The binder covered a largely helical face of toxin ParE1 from Planktotalea frisia, where a hydrophobic patch lay among charged side chains.

Target sequence: MSSFFVSDAASLRINEIYRCTRKTWGDPQARKYILGLFDLFDQLARRERPWRVIPAEFGVQGYFTQYEKHFLFWRKRKDGGISILSILAQNMDVANHLSSDAK

Starting nanobody (VHH) sequence: QVQLQESGGGLVQAGGSLRLSCAVSGITFSDYGSYWYRQAPGKQRELVAIIARRNGTFYADSAKGRFTISRDNTKNTVYLQMDNLKPEDTAVYYCNALYKDDEYWGQGTQVTVSS

The two are predicted to dock like this:
Amino acid sequence: MSSFFVSDAASLRINEIYRCTRKTWGDPQARKYILGLFDLFDQLARRERPWRVIPAEFGVQGYFTQYEKHFLFWRKRKDGGISILSILAQNMDVANHLSSDAK
Amino acid sequence: QVQLQESGGGLVQAGGSLRLSCAVSGITFSDYGSYWYRQAPGKQRELVAIIARRNGTFYADSAKGRFTISRDNTKNTVYLQMDNLKPEDTAVYYCNALYKDDEYWGQGTQVTVSS
Repeated sequence: MSSFFVSDAASLRINEIYRCTRKTWGDPQARKYILGLFDLFDQLARRERPWRVIPAEFGVQGYFTQYEKHFLFWRKRKDGGISILSILAQNMDVANHLSSDAK
Repeated sequence: QVQLQESGGGLVQAGGSLRLSCAVSGITFSDYGSYWYRQAPGKQRELVAIIARRNGTFYADSAKGRFTISRDNTKNTVYLQMDNLKPEDTAVYYCNALYKDDEYWGQGTQVTVSS
């Protein structure tokens, strides 16, 4: 059925988001943020949330969606699910980080 | 009232397997996201695995390929199957459920992996 796969790069970003959110807002907020993120992955895998096409200037084919303070970058899979390529804070250098994570 | 109870921990030799169970009561099975944490002595709690309400899963790097999180709807129970266990997996393992705005924790189950 609909599913999502988290890339190695995205996995590292999720761990960093968890650690940073925990330090800033405490454990309960960090866990809530991460579970909400996975709810979004699930909704995107079912095409139940809107998305945009990644601008061509970034050199990466795929889609992105905003979640709170982050941009979520993803692609469609042949089996009908999605792959999570990266998750970047909105003020990060998206061109450099996204290109690296998508490899 | 919502209660979570871990079980299935114990002593196992390196290379062995354990299956942890987290029995959930007080909330309906598919209404919550769940995850396993672990805490080794002197270390911070670390995420092990997440299972979302619609069965999407995420694994920390330390667990990928060795651990499997799953749920049984009929028993309202979340599992963590741990294979190819290593001494560094020694920790207290906690299950957790997030239901609406509230987070619920179990009391933990000790896993000890001998070399």

Residues were numbered sequentially along each chain, not by an antibody scheme. The target's patch comprised I14, I34, L35 and F38, flanked by R31, K32, D39, D42 and R46. The binder met this face with all three CDRs and some framework. All structures and outcomes here came from computation, not measurement. Each variant was built on, and compared with, the reference, meaning the best design up to that point.

## Variant 1: I50E

Introduced into the binder's CDR2, I50E gave a predicted affinity that was severely compromised. I50 had rested against target I34 and L35, and the variant could not be placed reliably. Burying a carboxylate against these hydrocarbon side chains was probably too costly.

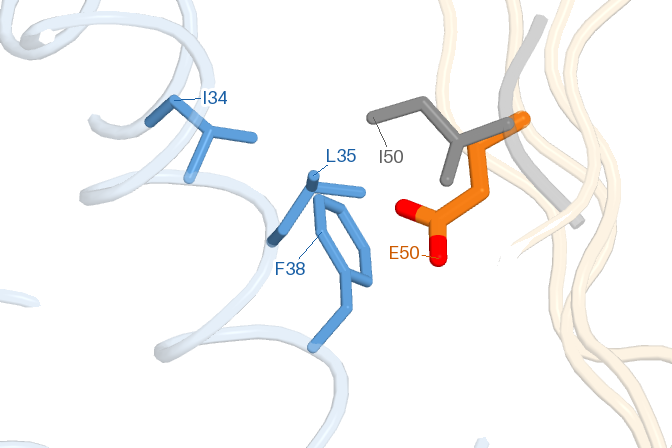
I50E beside target I34, L35 and F38, with the old side chain gray, the new one orange and target residues blue. Each close-up shows one of several predicted models, with close polar atoms joined by dashes; a bond that most other predictions lack is treated as absent in the text.

## Variant 2: A52S, R54S, T57I

For these CDR2 edits, the predicted call was much better. Binder R54 had sat close to the like charge of target R46. S54 removed that pairing, hydrogen-bonded to the backbone of target F38 and still touched D42. S52 kept alanine's contact with F38, I57 only grazed it, and binder D101 lost its salt bridge to target K32. Relief of repulsion was a plausible cause, though no edit was isolated. This became the reference.

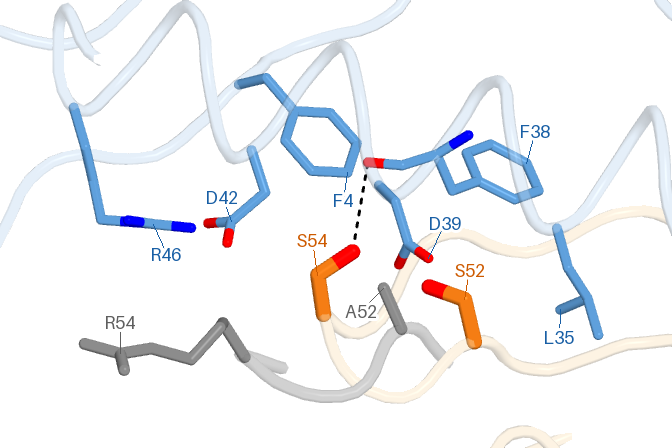
R54S and A52S near target F38, D42 and R46.

## Variant 3: I57M, F58Y, Y59G

This CDR2 mutant was expected to bind far less avidly than the reference. Y58 gained a hydrogen bond to target N15 but lost phenylalanine's contacts with Y18 and I34. Binder positions 57 and 59 remained marginal contacts. Poorer ring packing, or a backbone loosened by glycine, may have contributed.

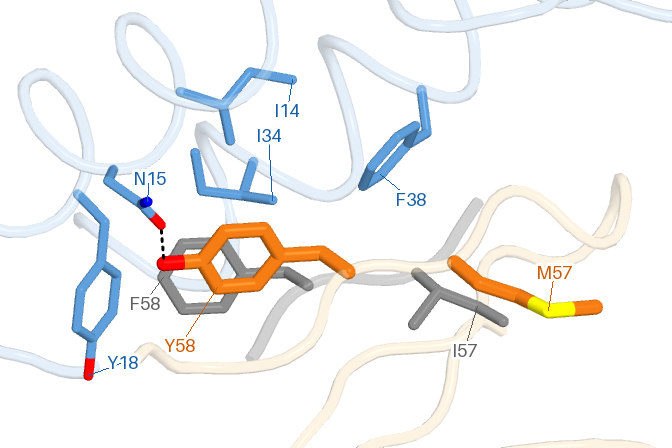
F58Y and I57M with target I14, N15, Y18, I34 and F38.

## Variant 4: R53K

With R53K in CDR2, predicted affinity was about conserved. Arginine's salt bridge to target D39 gave way to a faint lysine contact, suggesting that the bridge mattered little as long as the charge remained. R53 was kept.

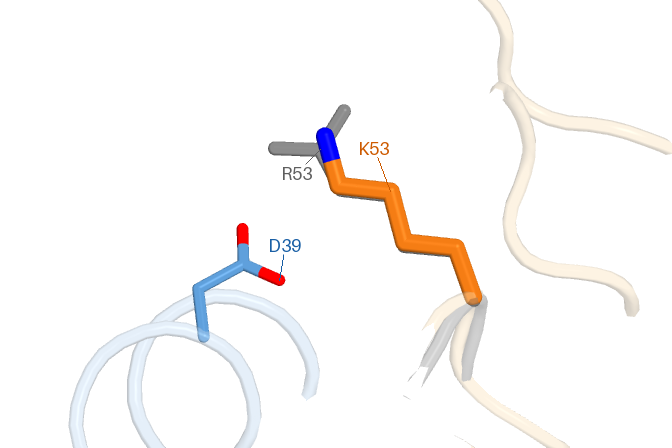
R53K beside target D39.

## Variant 5: I57M

For I57M alone, the computed call was no real difference. Either side chain merely brushed target F38, although binder Y59 gained a backbone hydrogen bond to target N15. The edit was not kept, and seemed an unlikely cause of variant 3's decline.

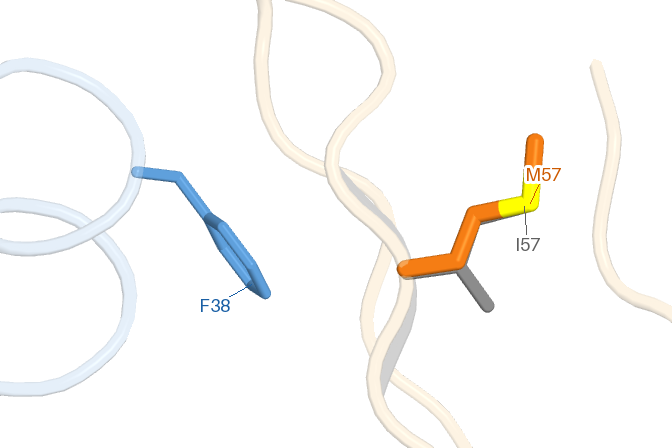
I57M beside target F38.

## Variant 6: Y35W, S52V, S54W

This mutant was predicted to bind much more weakly than the reference. Y35, in CDR1, had lain against target R31 and L35, while both serines had touched F38. No dependable binding mode emerged. The larger side chains may have crowded the interface, but the blame could not be divided.

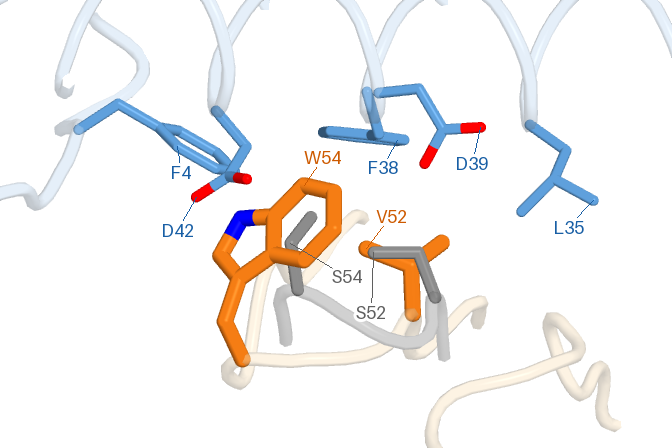
S54W and S52V near target L35, F38 and D42.

## Variant 7: G33S

Placed in CDR1, G33S improved the predicted affinity. Serine settled against target L35, which glycine had hardly reached, perhaps filling a small gap. Binder Y35 and the Y59 backbone gained hydrogen bonds to target R31 and N15, respectively, while binder I50 and L98 eased away from the patch. This became the reference.

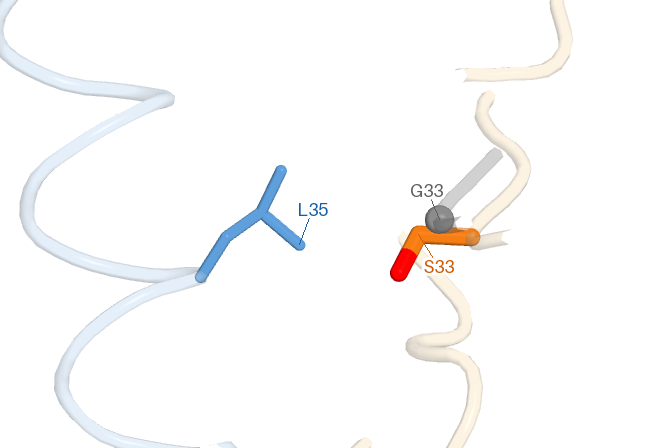
G33S beside target L35.

## Variant 8: F58Y

For F58Y alone, the predicted call was worse. The ring lost touch with target I34, and binder Y59 and K64 lost their hydrogen bonds to target N15. As in variant 3, the added hydroxyl seemed to disturb a site suited to a plain aromatic ring.

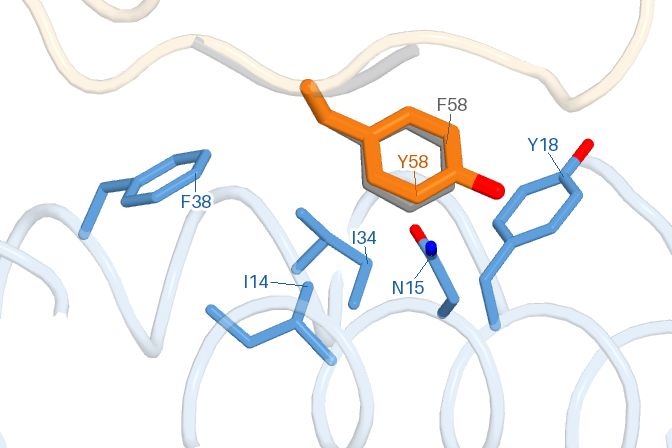
F58Y among target I14, N15, Y18, I34 and F38.

## Variant 9: N55G

The N55G mutant was expected to bind about as well as the reference. This CDR2 asparagine had made no lasting contact, and glycine only skimmed target F4, so little was at stake. N55 stayed.

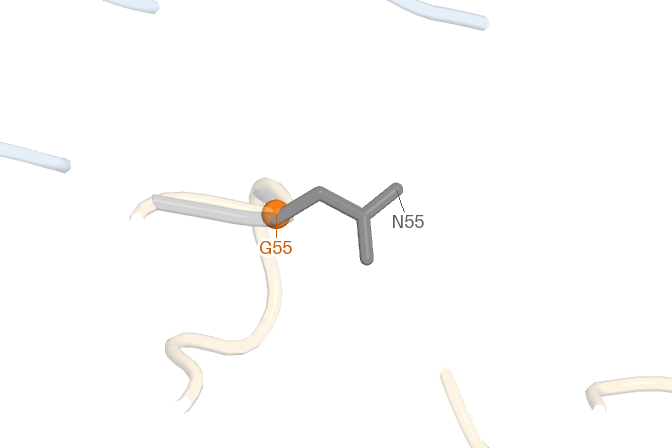
N55G, with no target residue close enough to draw.

## Variant 10: S34I, S52A, N55G

Together, these edits sharply reduced predicted affinity. Binder positions 34 and 55 stayed clear of the target, and A52 still met target F38. Around target R31, binder Y35 lost its hydrogen bond and Y37 its packing, while binder N96 gained a hydrogen bond. N55G had been neutral alone, which pointed toward the other edits, but their direct contacts did not explain the drop.

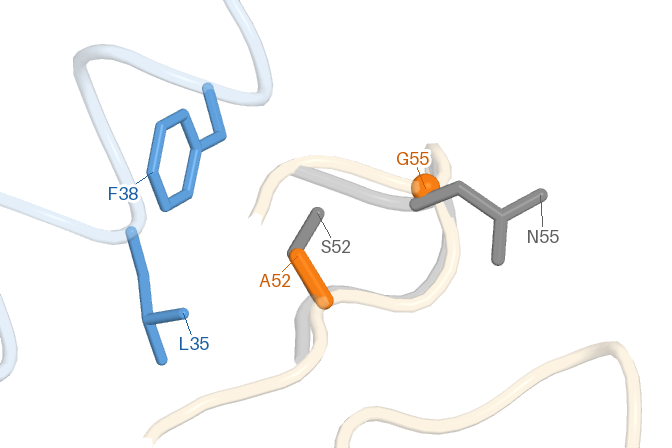
S52A and N55G with target L35 and F38.

## Variant 11: S30G

For S30G in CDR1, the modelled call was essentially no difference. Neither residue made steady contact with the target, and the reference was unchanged.

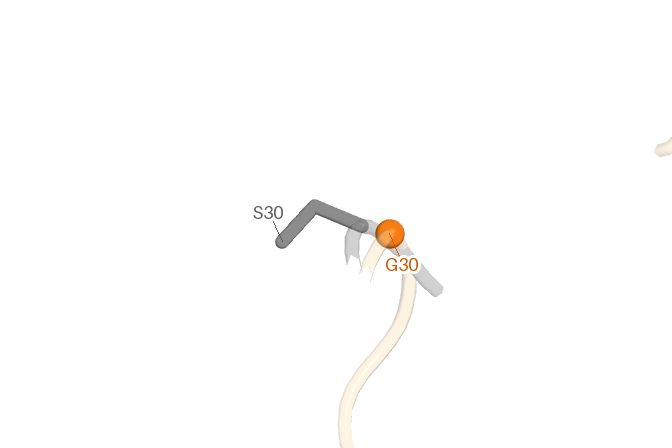
S30G, with no target residue near enough to show.

## Variant 12: Y35W, Y59L, E103D

This mutant was predicted to bind much as the reference did, and was not kept. W35 lay against target R31 without tyrosine's hydrogen bond, and the shorter D103 in CDR3 preserved the salt bridge to R31. Position 59 lost its backbone bond to target N15, while binder D61 gained a bond there. Tryptophan could thus be accommodated at 35, at least in this combination.

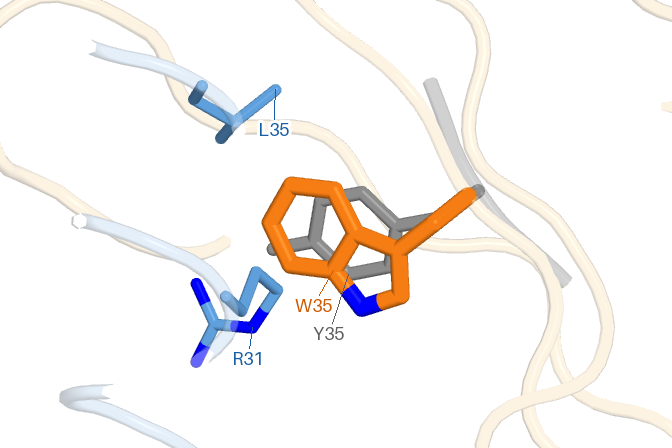
Y35W beside target R31 and L35.

## Variant 13: Y35K, S52T, Y59H

These edits lowered the predicted affinity. The binder shifted, with K35 meeting target L35 instead of R31, possibly through charge repulsion. T52 added contacts with target F4 and D42, but H59 lacked the backbone bond to N15, and binder Y37 lost hydrogen bonds to target D27 and R31. No single cause was isolated.

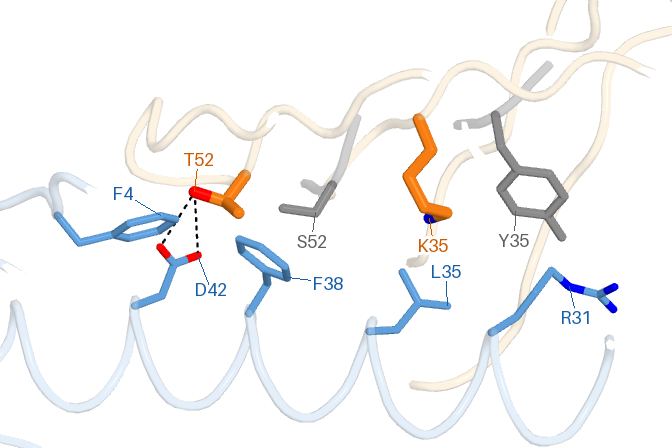
S52T and Y35K with target F4, R31, L35, F38 and D42.

## Variant 14: I50A, S54Y, F58S

For this CDR2 combination, the predicted call was far worse. No trustworthy placement was found. Binder F58 had spanned target I14, N15, Y18, I34 and F38, which serine could hardly do. Trimming I50 and putting a ring where S54 had bonded to the target backbone may have compounded the loss.

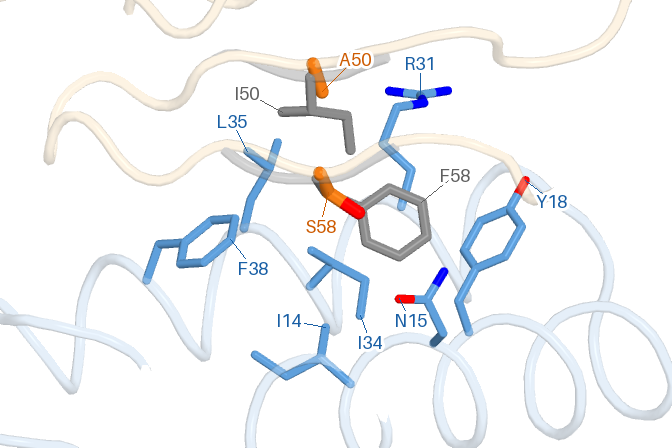
F58S and I50A, laid onto the earlier design's pose, near target I14, Y18, I34 and F38.

## Variant 15: S33R, Y35F, S54D

This mutant was expected to bind far less tightly than the reference. R33 and D54 formed salt bridges with target D39 and R46, respectively, but D54 also sat near the like charge of D42 and lacked serine's bond to the F38 backbone. The binder shifted, F35 left target R31 for L35, and binder F58 lost target N15 and Y18. The new ion pairs apparently could not compensate.

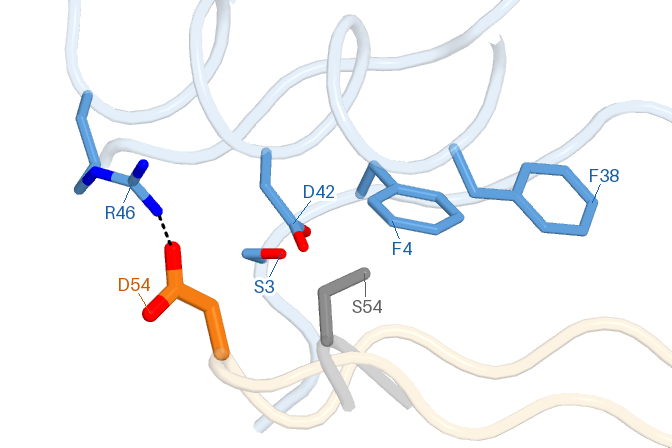
S54D near target F38, D42 and R46.

## Variant 16: Y35N

Introduced alone, Y35N raised the predicted affinity. Asparagine gave up tyrosine's hydrogen bond and packing with target R31, while binder L98 came to rest against that arginine. The smaller residue may have made room, though the contacts did not clearly explain the gain. This became the reference.

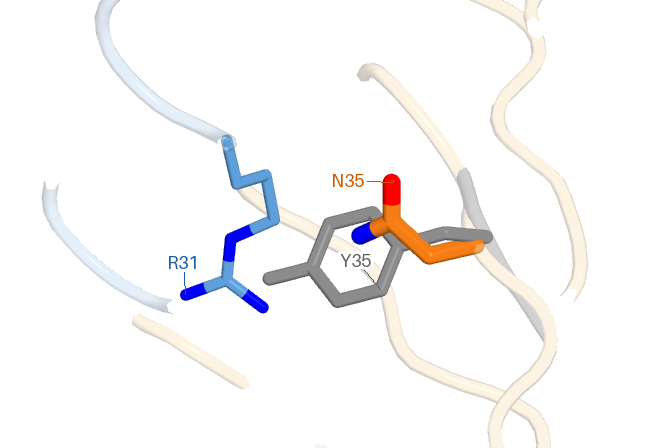
Y35N beside target R31.

## Variant 17: S30G, N35Y, L98K

For these edits, the predicted call was better. The binder shifted, and both the restored Y35 and CDR3's K98 lay against target L35 instead of R31. Binder framework residues Q44 and R45 gained contacts with target R22, while binder Y37 lost its bonds to target D27 and R31. S30G had been neutral earlier and tyrosine had trailed asparagine, so L98K, perhaps repelled by R31, was a plausible but unisolated driver. All three edits were kept.

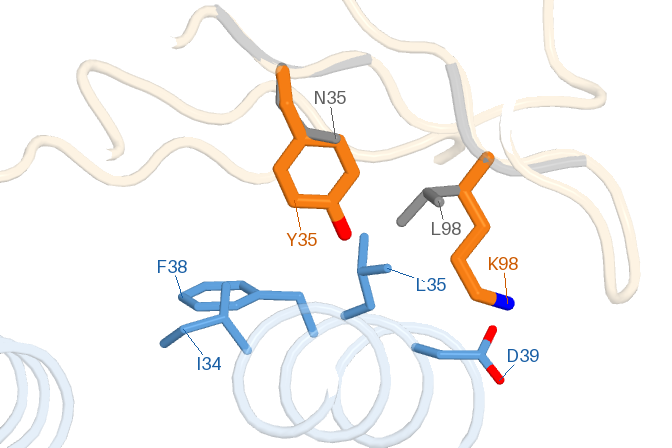
L98K and N35Y, with the old binder laid onto the new pose, near target I34, L35, F38 and D39.

## What the predictions favored

Variant 17 was the best design overall, with a confidently modelled interface and predicted binding far better than the start. It carried S30G, G33S, A52S, R54S, T57I and L98K.

Final sequence: QVQLQESGGGLVQAGGSLRLSCAVSGITFGDYSSYWYRQAPGKQRELVAIISRSNGIFYADSAKGRFTISRDNTKNTVYLQMDNLKPEDTAVYYCNAKYKDDEYWGQGTQVTVSS

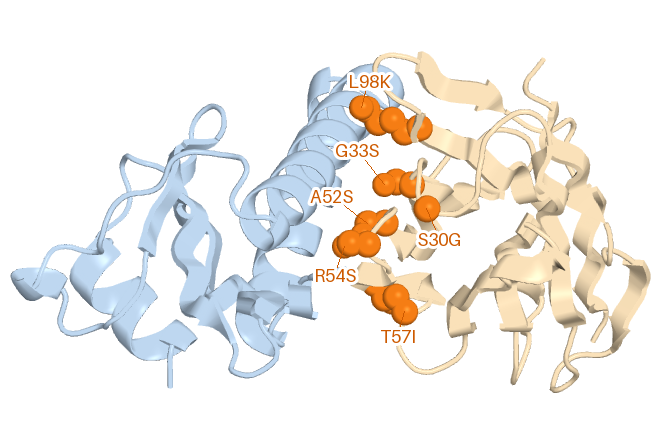
The final complex, with the target pale blue, the binder pale orange and side chains differing from the start as orange spheres.

The predictions favored hydrophobic CDR2 residues over the target's patch: isoleucine at binder position 50 and phenylalanine at 58, both finally touching target F38. Small residues suited 33, 52 and 54, and the serines at 52 and 54 ended up hydrogen-bonded to target D42. An acid at binder 103 paired with target R31, and framework residues reached target N15, Y18, R19 and R22.

The preference at binder position 35 depended on context: asparagine did better alongside L98, while tyrosine served with K98 against target L35. Positions 30, 55 and 57 tolerated the single edits tried, as did 53 with its charge retained.

The predictions argued against an acid at 50 and tyrosine at 58. On weaker evidence from combined edits, they also disfavored shrinking 50 and 58, or placing a bulky or charged residue at 54, between the target's opposite charges at D42 and R46.